Target, Immunity protein 70 from Lachnospiraceae (possibly one domain of it): MELYLAKTLDGMKKYGPIYDLSMEPAERVESYQFGFEENEWLLDNVIDGINAECDTLLDDGDYDFISADKCKALKDYLKKMDKSMIPSEYHEVIQKLIEFSDKAIEYGTGMAIDL

Starting binder, a nanobody numbered sequentially along its chain: QVQLQESGGGLVQAGGSLRLSCAASGGTFSILATGWFRQAPGKEREFVAASNRRNGRTYYADSVRGRFTISRDNAKNTVYLEMNSLKPEDTAVYYCAAATERVKFPWFEEEYSFWGQGTQVTVSS

Folding the sequences together gives this model.
Amino acid sequence: MELYLAKTLDGMKKYGPIYDLSMEPAERVESYQFGFEENEWLLDNVIDGINAECDTLLDDGDYDFISADKCKALKDYLKKMDKSMIPSEYHEVIQKLIEFSDKAIEYGTGMAIDL
Amino acid sequence: QVQLQESGGGLVQAGGSLRLSCAASGGTFSILATGWFRQAPGKEREFVAASNRRNGRTYYADSVRGRFTISRDNAKNTVYLEMNSLKPEDTAVYYCAAATERVKFPWFEEEYSFWGQGTQVTVSS
Repeated sequence: MELYLAKTLDGMKKYGPIYDLSMEPAERVESYQFGFEENEWLLDNVIDGINAECDTLLDDGDYDFISADKCKALKDYLKKMDKSMIPSEYHEVIQKLIEFSDKAIEYGTGMAIDL
Repeated sequence: QVQLQESGGGLVQAGGSLRLSCAASGGTFSILATGWFRQAPGKEREFVAASNRRNGRTYYADSVRGRFTISRDNAKNTVYLEMNSLKPEDTAVYYCAAATERVKFPWFEEEYSFWGQGTQVTVSS
């Protein structure tokens, strides 16, 4: 289960609006691995909001791509979450989602979520 | 056990159209995704299109996007590939594939456990 951040989209395989970032080297794609417990918590608490804000179709075992122009909405959604209601073990994956959305905007690229 | 049979291949002039059919039998309720792949002589088999039954999403290789359309008739357990504006580079054996497990990357042939025998499409200039 991973987050992917594209440093560039040049030469990447594309399937309609979806870029496959999963097989790219570290100089082209930054990745963040997370475990089963983070995955289940995201599915239960976060993924429905991401789908609504970013027009993604993420569920258990899915992969989707979020273009830079959708990462503003993603970041705004994540920043509206009440941090006091997030268990401390999930703070890192939320911080990485925010970090990757910021970098995707800066690079003009996008990010992917692999559940 | 799932079995797949392709049909609808043939010879067509460039700019023409064909519709391929993939009829499924045996355990068809367990099919979660159907894909189309093609192999030209001397080349590796490549992804063409896929339909994910669970989320309703369709996927296309960039080389066929806007020209090919995948669709499904649940009553007939059949998936179609409508191919328009055909080009000589579309010449290949076309294979239907099915998965009975969740498919994360529909463009990877390793995701699919069941395969048809293939149907030849030849596009002449």

The target's site combines strand residues, including Tyr63, Asp64 and Asp114, with loops bearing Tyr15, Ile18, Asp20, Ser22 and the acidic Asp59, Asp60 and Asp62. The nanobody meets it with CDR2, CDR3 and part of its framework. All structures and outcomes here are computed, and none has been checked by experiment.

## Design 1: CDR3

Arg102His, Lys104Arg and Trp107Met together bring a large predicted loss. In the starting binder, Arg102 hydrogen bonds to the backbone of target Asp60, Lys104 forms a salt bridge with target Asp114, and Trp107 lies against target Tyr15 and Tyr63. The variant cannot be placed reliably, and no single change can be blamed.

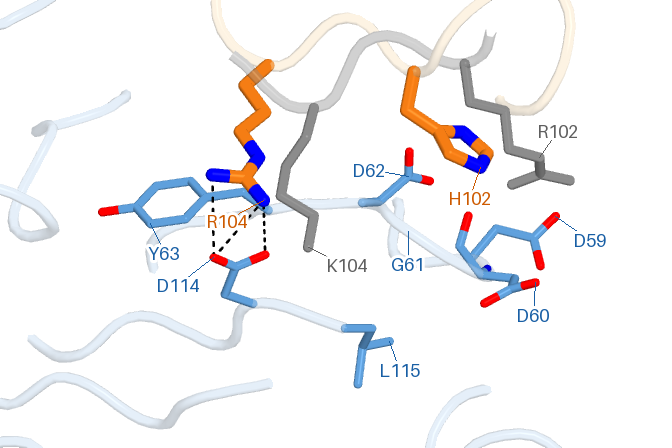
Lys104Arg and Arg102His near target Asp60, Asp62 and Asp114, with old side chains gray, new ones orange and target residues blue. In every panel, a dashed line is a polar contact in that particular model; the discussion ignores those that don't recur across predictions.

## Design 2: CDR2 and CDR3

Arg57Pro with Phe108Tyr is predicted to be strongly deleterious. Binder Arg57 packs against target Ile18 and Leu57 and pairs with Asp64, while Phe108 only grazes the target. Proline lacks arginine's charge and reach, a plausible cause, though the variant's position is too uncertain to tell.

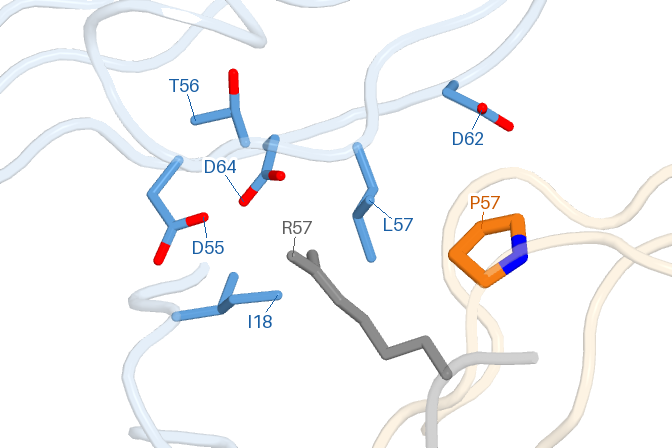
Arg57Pro near target Ile18, Leu57 and Asp64.

## Design 3: position 108

Phe108Leu gives a predicted loss. The phenylalanine in CDR3 brushes target Asp20 and Met23, whereas leucine keeps no stable contact. A smaller nonpolar side chain apparently has little to offer this partly acidic spot.

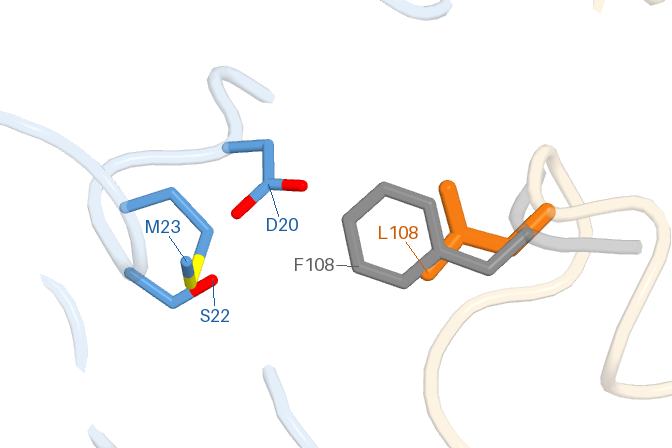
Phe108Leu near target Asp20, Ser22 and Met23.

## Design 4: position 107

Trp107Met alone produces a large predicted loss. Tryptophan packs against target Tyr15 and Tyr63 and hydrogen bonds to Asp20; with methionine, no dependable binding arrangement emerges. The site probably needs both the broad ring and its NH donor.

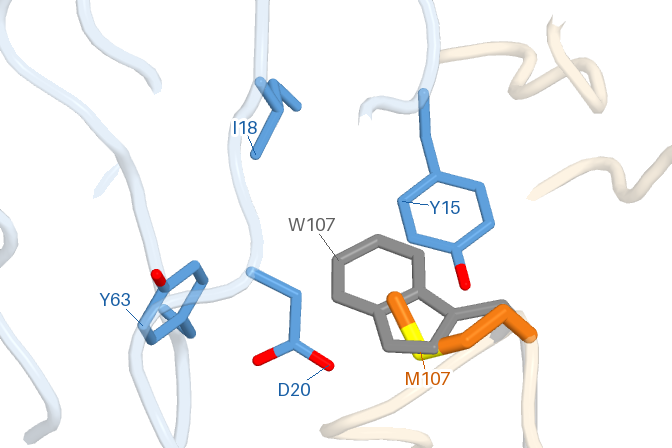
Trp107Met, overlaid on the earlier pose, near target Tyr15, Ile18, Asp20 and Tyr63.

## Design 5: position 57

Arg57Glu is predicted to be highly deleterious. The variant's placement is unreliable, but a carboxylate replacing the salt-bridge partner of target Asp64 would likely turn attraction into repulsion.

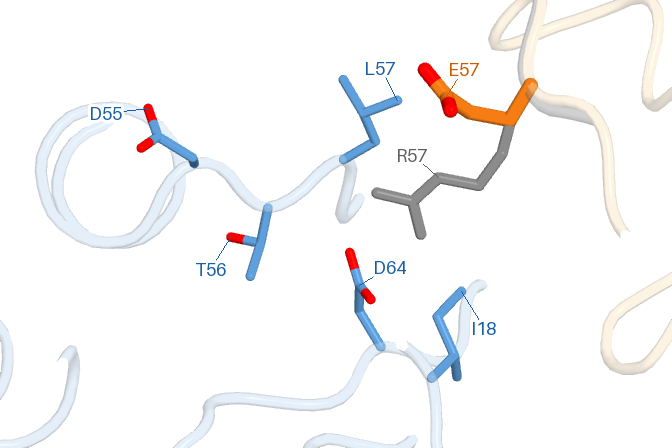
Arg57Glu, overlaid on the earlier pose, near target Ile18, Leu57 and Asp64.

## Design 6: CDR2 and CDR3

Combining Arg57Leu, Arg102Lys and Phe105Tyr leads to a large predicted loss. Leucine cannot reproduce Arg57's salt bridge to target Asp64. The other changes affect the hydrogen bond to target Asp60 and Phe105's packing against target Ser22 and Tyr63. Without a trustworthy complex, their effects are inseparable.

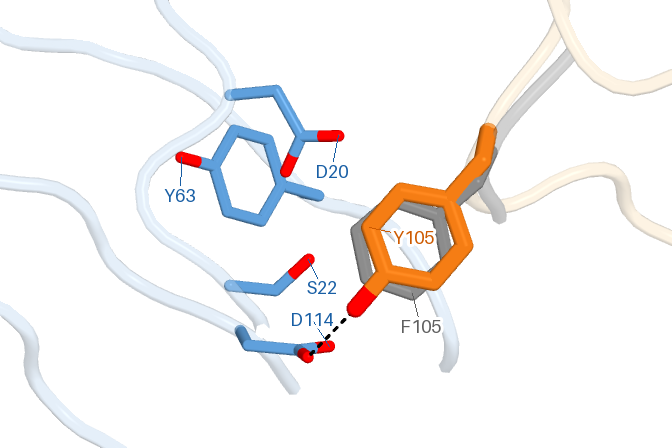
Phe105Tyr near target Asp20, Ser22, Tyr63 and Asp114.

## Design 7: CDR1 and CDR3

Phe29Ser with Glu110Ser is predicted to be beneficial, and this becomes the running best. Neither position touches the target consistently before or after, so contacts do not explain the gain. Shedding a negative charge might help against an acidic site, but neither change is tested alone.

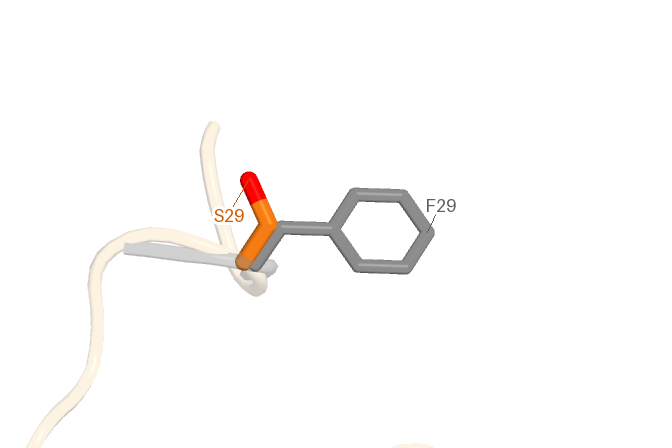
Phe29Ser, with no target residue close enough to draw.

## Design 8: CDR2

Arg57Lys and Tyr59Gln incur a large predicted loss. Both original side chains rest against target Ile18, and the variant finds no convincing position. Keeping a positive charge at 57 is not enough here, perhaps because arginine's shape matters, or because the tyrosine ring also goes.

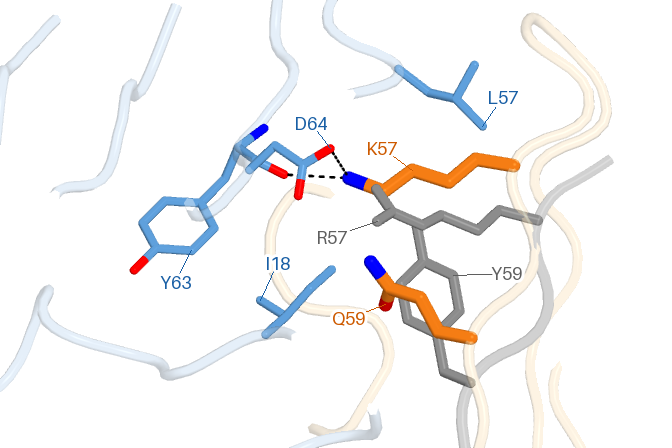
Arg57Lys and Tyr59Gln near target Ile18, Leu57 and Asp64.

## Design 9: neighbors in CDR3

The pair Trp107Arg and Phe108Arg is predicted to be strongly deleterious. Trp107's ring, lying against target Tyr15, Ile18 and Asp20, is removed along with the light touch of Phe108. The resulting complex is uncertain, but design 4 makes the missing tryptophan the leading suspect.

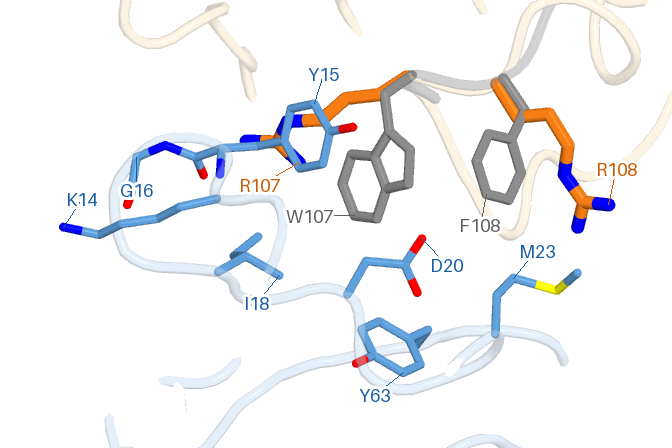
Trp107Arg and Phe108Arg, overlaid on the earlier pose, near target Tyr15, Asp20 and Met23.

## Design 10: position 104

Lys104Asn causes a large predicted loss. Lysine runs along target Gly61, Asp62 and Tyr63 and pairs its amine with Asp114. Short, uncharged asparagine presumably matches neither role, and the binder no longer docks reliably.

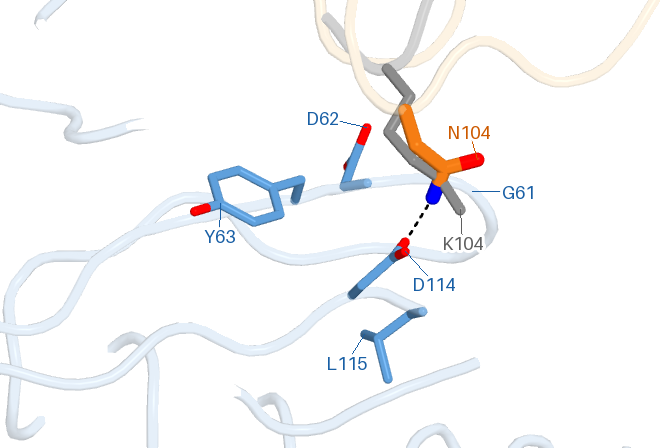
Lys104Asn near target Gly61, Asp62, Tyr63 and Asp114.

## Design 11: CDR2 and CDR3

With Arg54Lys, Tyr59Val and Phe105Lys, the prediction is a large loss. Position 54 gives up its salt bridges to target Asp59 and Asp62, and position 59 shifts from target Ile18 to Tyr15. Lys105 hydrogen bonds to target Ser22 and pairs with Asp114, while binder Arg102 picks up target Asp62. These new polar contacts apparently cannot repay what is lost.

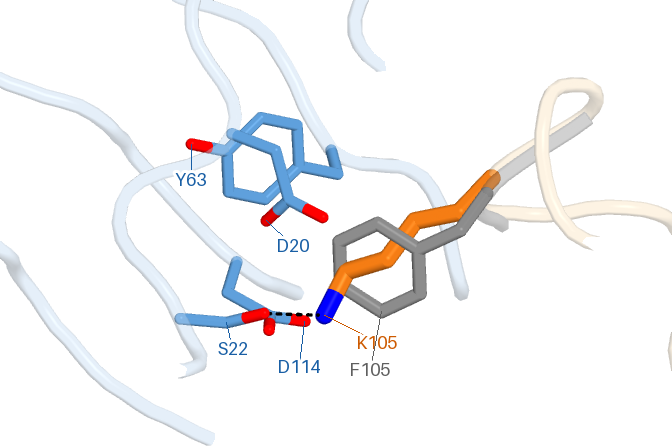
Phe105Lys near target Asp20, Ser22, Tyr63 and Asp114.

## Design 12: neighbors in CDR3

Lys104Leu plus Phe105Ala is predicted to be severely deleterious. Both original residues pack against target Tyr63. The changes remove the charge facing target Asp114 and the adjacent ring, which may explain why the binder has no well-defined placement.

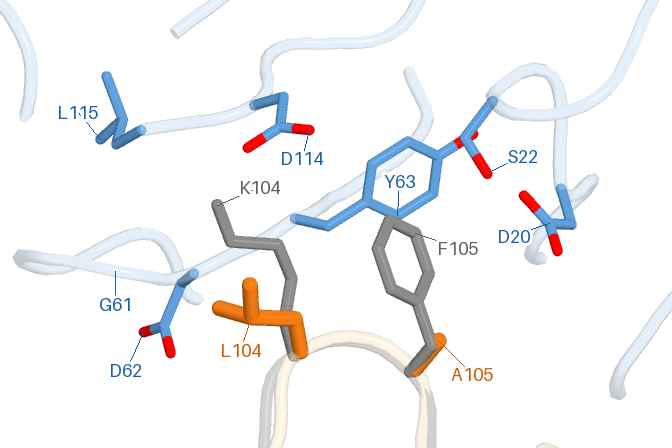
Lys104Leu and Phe105Ala, overlaid on the earlier pose, near target Ser22, Tyr63 and Asp114.

## Design 13: position 108

Phe108Arg yields a predicted gain and joins the two serines in the running best. Where phenylalanine only skims the surface, arginine forms a salt bridge with target Asp20, hydrogen bonds to Ser22 and packs against Met23. A long hydrogen-bond donor seems to suit this spot. The result also points to Trp107Arg as the trouble in design 9.

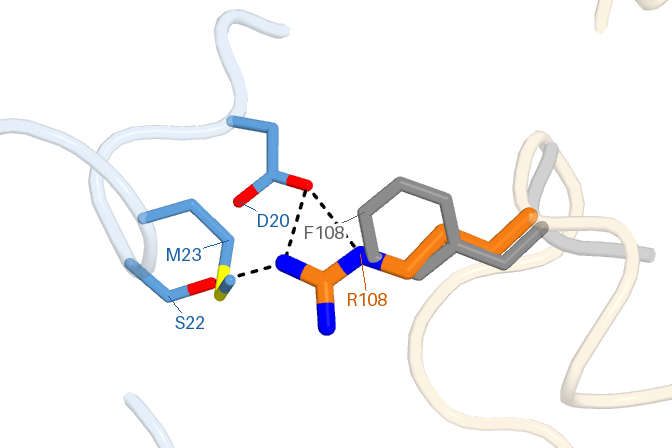
Phe108Arg near target Asp20, Ser22 and Met23.

## Design 14: CDR2 and CDR3

A large predicted loss follows Arg54Tyr, Tyr59Asp and Trp107His. Tyr54 only brushes target Asp62, forfeiting arginine's salt bridges, and position 59 moves from target Ile18 to Tyr15. His107 keeps the hydrogen bond to target Asp20 but loses Ile18 and Tyr63, suggesting that a small ring does only part of tryptophan's job. Elsewhere, binder Asp62 pairs with target Lys14 and binder Pro106 meets target Tyr15, without rescuing the design.

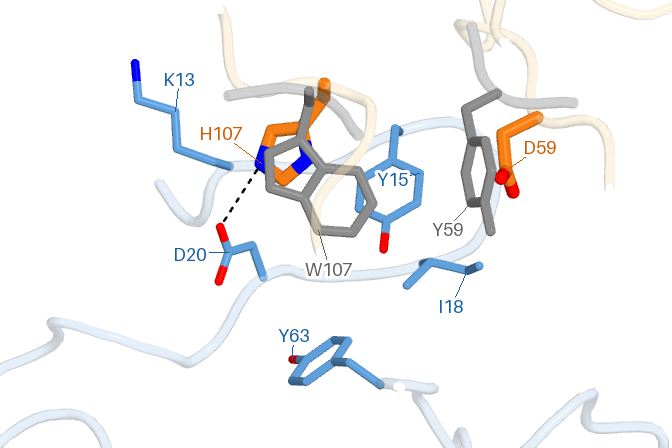
Trp107His and Tyr59Asp near target Tyr15, Ile18, Asp20 and Tyr63.

## Design 15: CDR2 and CDR3

Arg57Asp, Arg102Ala and Lys104His are predicted to be highly deleterious together. The original basic residues meet target Asp64, Asp60 and Asp114, respectively. No credible complex forms, probably because so much positive charge is withdrawn from an acidic surface.

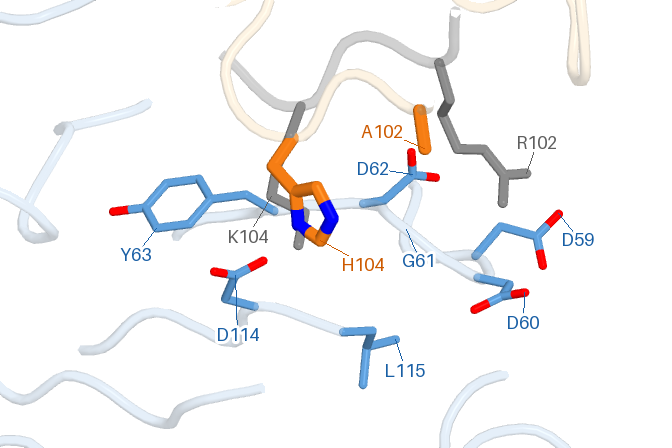
Lys104His and Arg102Ala near target Asp60, Asp62 and Asp114.

## Design 16: CDR2 and CDR3

Arg54Ile, Arg57Asn and Lys104Gly add up to a large predicted loss. None of the replacements can sustain the salt bridges to target Asp59, Asp62, Asp64 and Asp114. The binder's position is unresolved, consistent with a need for these charge pairs.

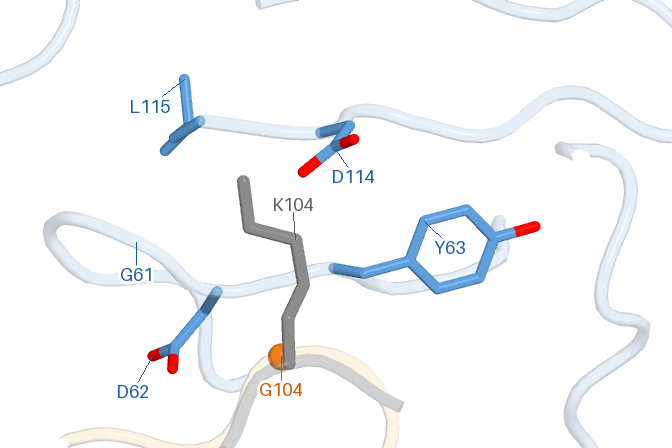
Lys104Gly near target Gly61, Asp62, Tyr63 and Asp114.

## Design 17: CDR2 and CDR3

Tyr59Trp, Phe105Tyr and Arg108Tyr are predicted to be beneficial together, and all are carried forward. Tyr105 keeps the ring against target Ser22 and Tyr63 and adds a hydrogen bond to Asp114. Tyr108 trades arginine's broader contacts for a hydrogen bond to target Asp20, and Trp59 only grazes target Ile18. In the framework, binder Asp62 gains a salt bridge to target Lys14 and a hydrogen bond to the Gly16 backbone. No single change can take the credit, though Phe105Tyr and Tyr108, seen in designs 6 and 2, are tolerated in this setting.

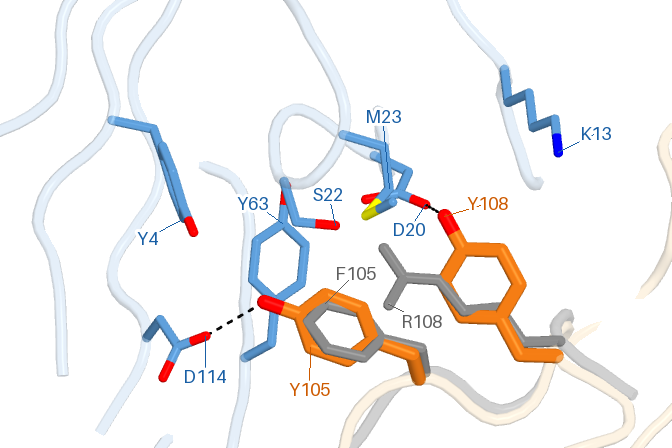
Phe105Tyr and Arg108Tyr near target Asp20, Ser22, Tyr63 and Asp114.

## What the target wants

The best design overall is design 17: QVQLQESGGGLVQAGGSLRLSCAASGGTSSILATGWFRQAPGKEREFVAASNRRNGRTWYADSVRGRFTISRDNAKNTVYLEMNSLKPEDTAVYYCAAATERVKYPWYESEYSFWGQGTQVTVSS

It differs from the start by Phe29Ser, Tyr59Trp, Phe105Tyr, Phe108Tyr and Glu110Ser, for a large predicted gain and a confidently modelled interface.

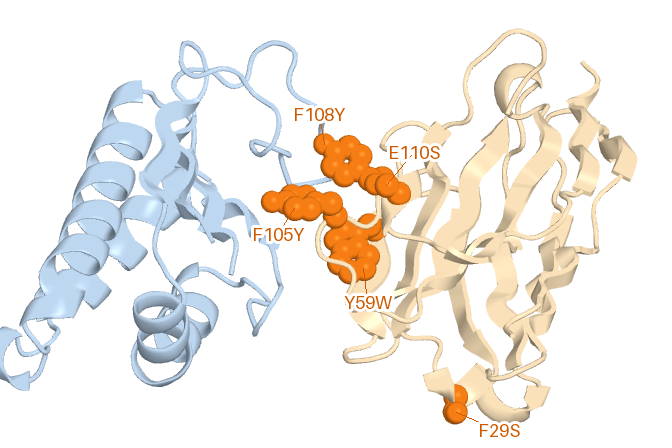
The final complex, with the target pale blue, the binder pale orange and side chains that differ from the start as orange spheres.

The predictions favor long, basic side chains facing the target's aspartates: binder Arg57 at Asp64 and binder Lys104 at Asp114, each supported by a single change. Binder Arg54 at Asp62 and Arg102 at the Asp60 backbone also appear worth keeping, though neither is tested alone.

They also favor rings that both pack and donate hydrogen bonds. Binder Trp107 covers target Tyr15, Ile18 and Tyr63 while bonding to Asp20, and binder Tyr105 rests on Tyr63 while bonding to Asp114. Position 108 does well with a donor that reaches target Asp20, either arginine or, in the final combination, tyrosine. The framework contributes Phe47 against target Tyr15, and Asp62 and Arg65 along the target's Lys14 to Gly16 loop.

The changes to avoid, on these predictions, are an acid at 57, a short neutral residue at 104, any of the tested replacements for Trp107, and leucine at 108.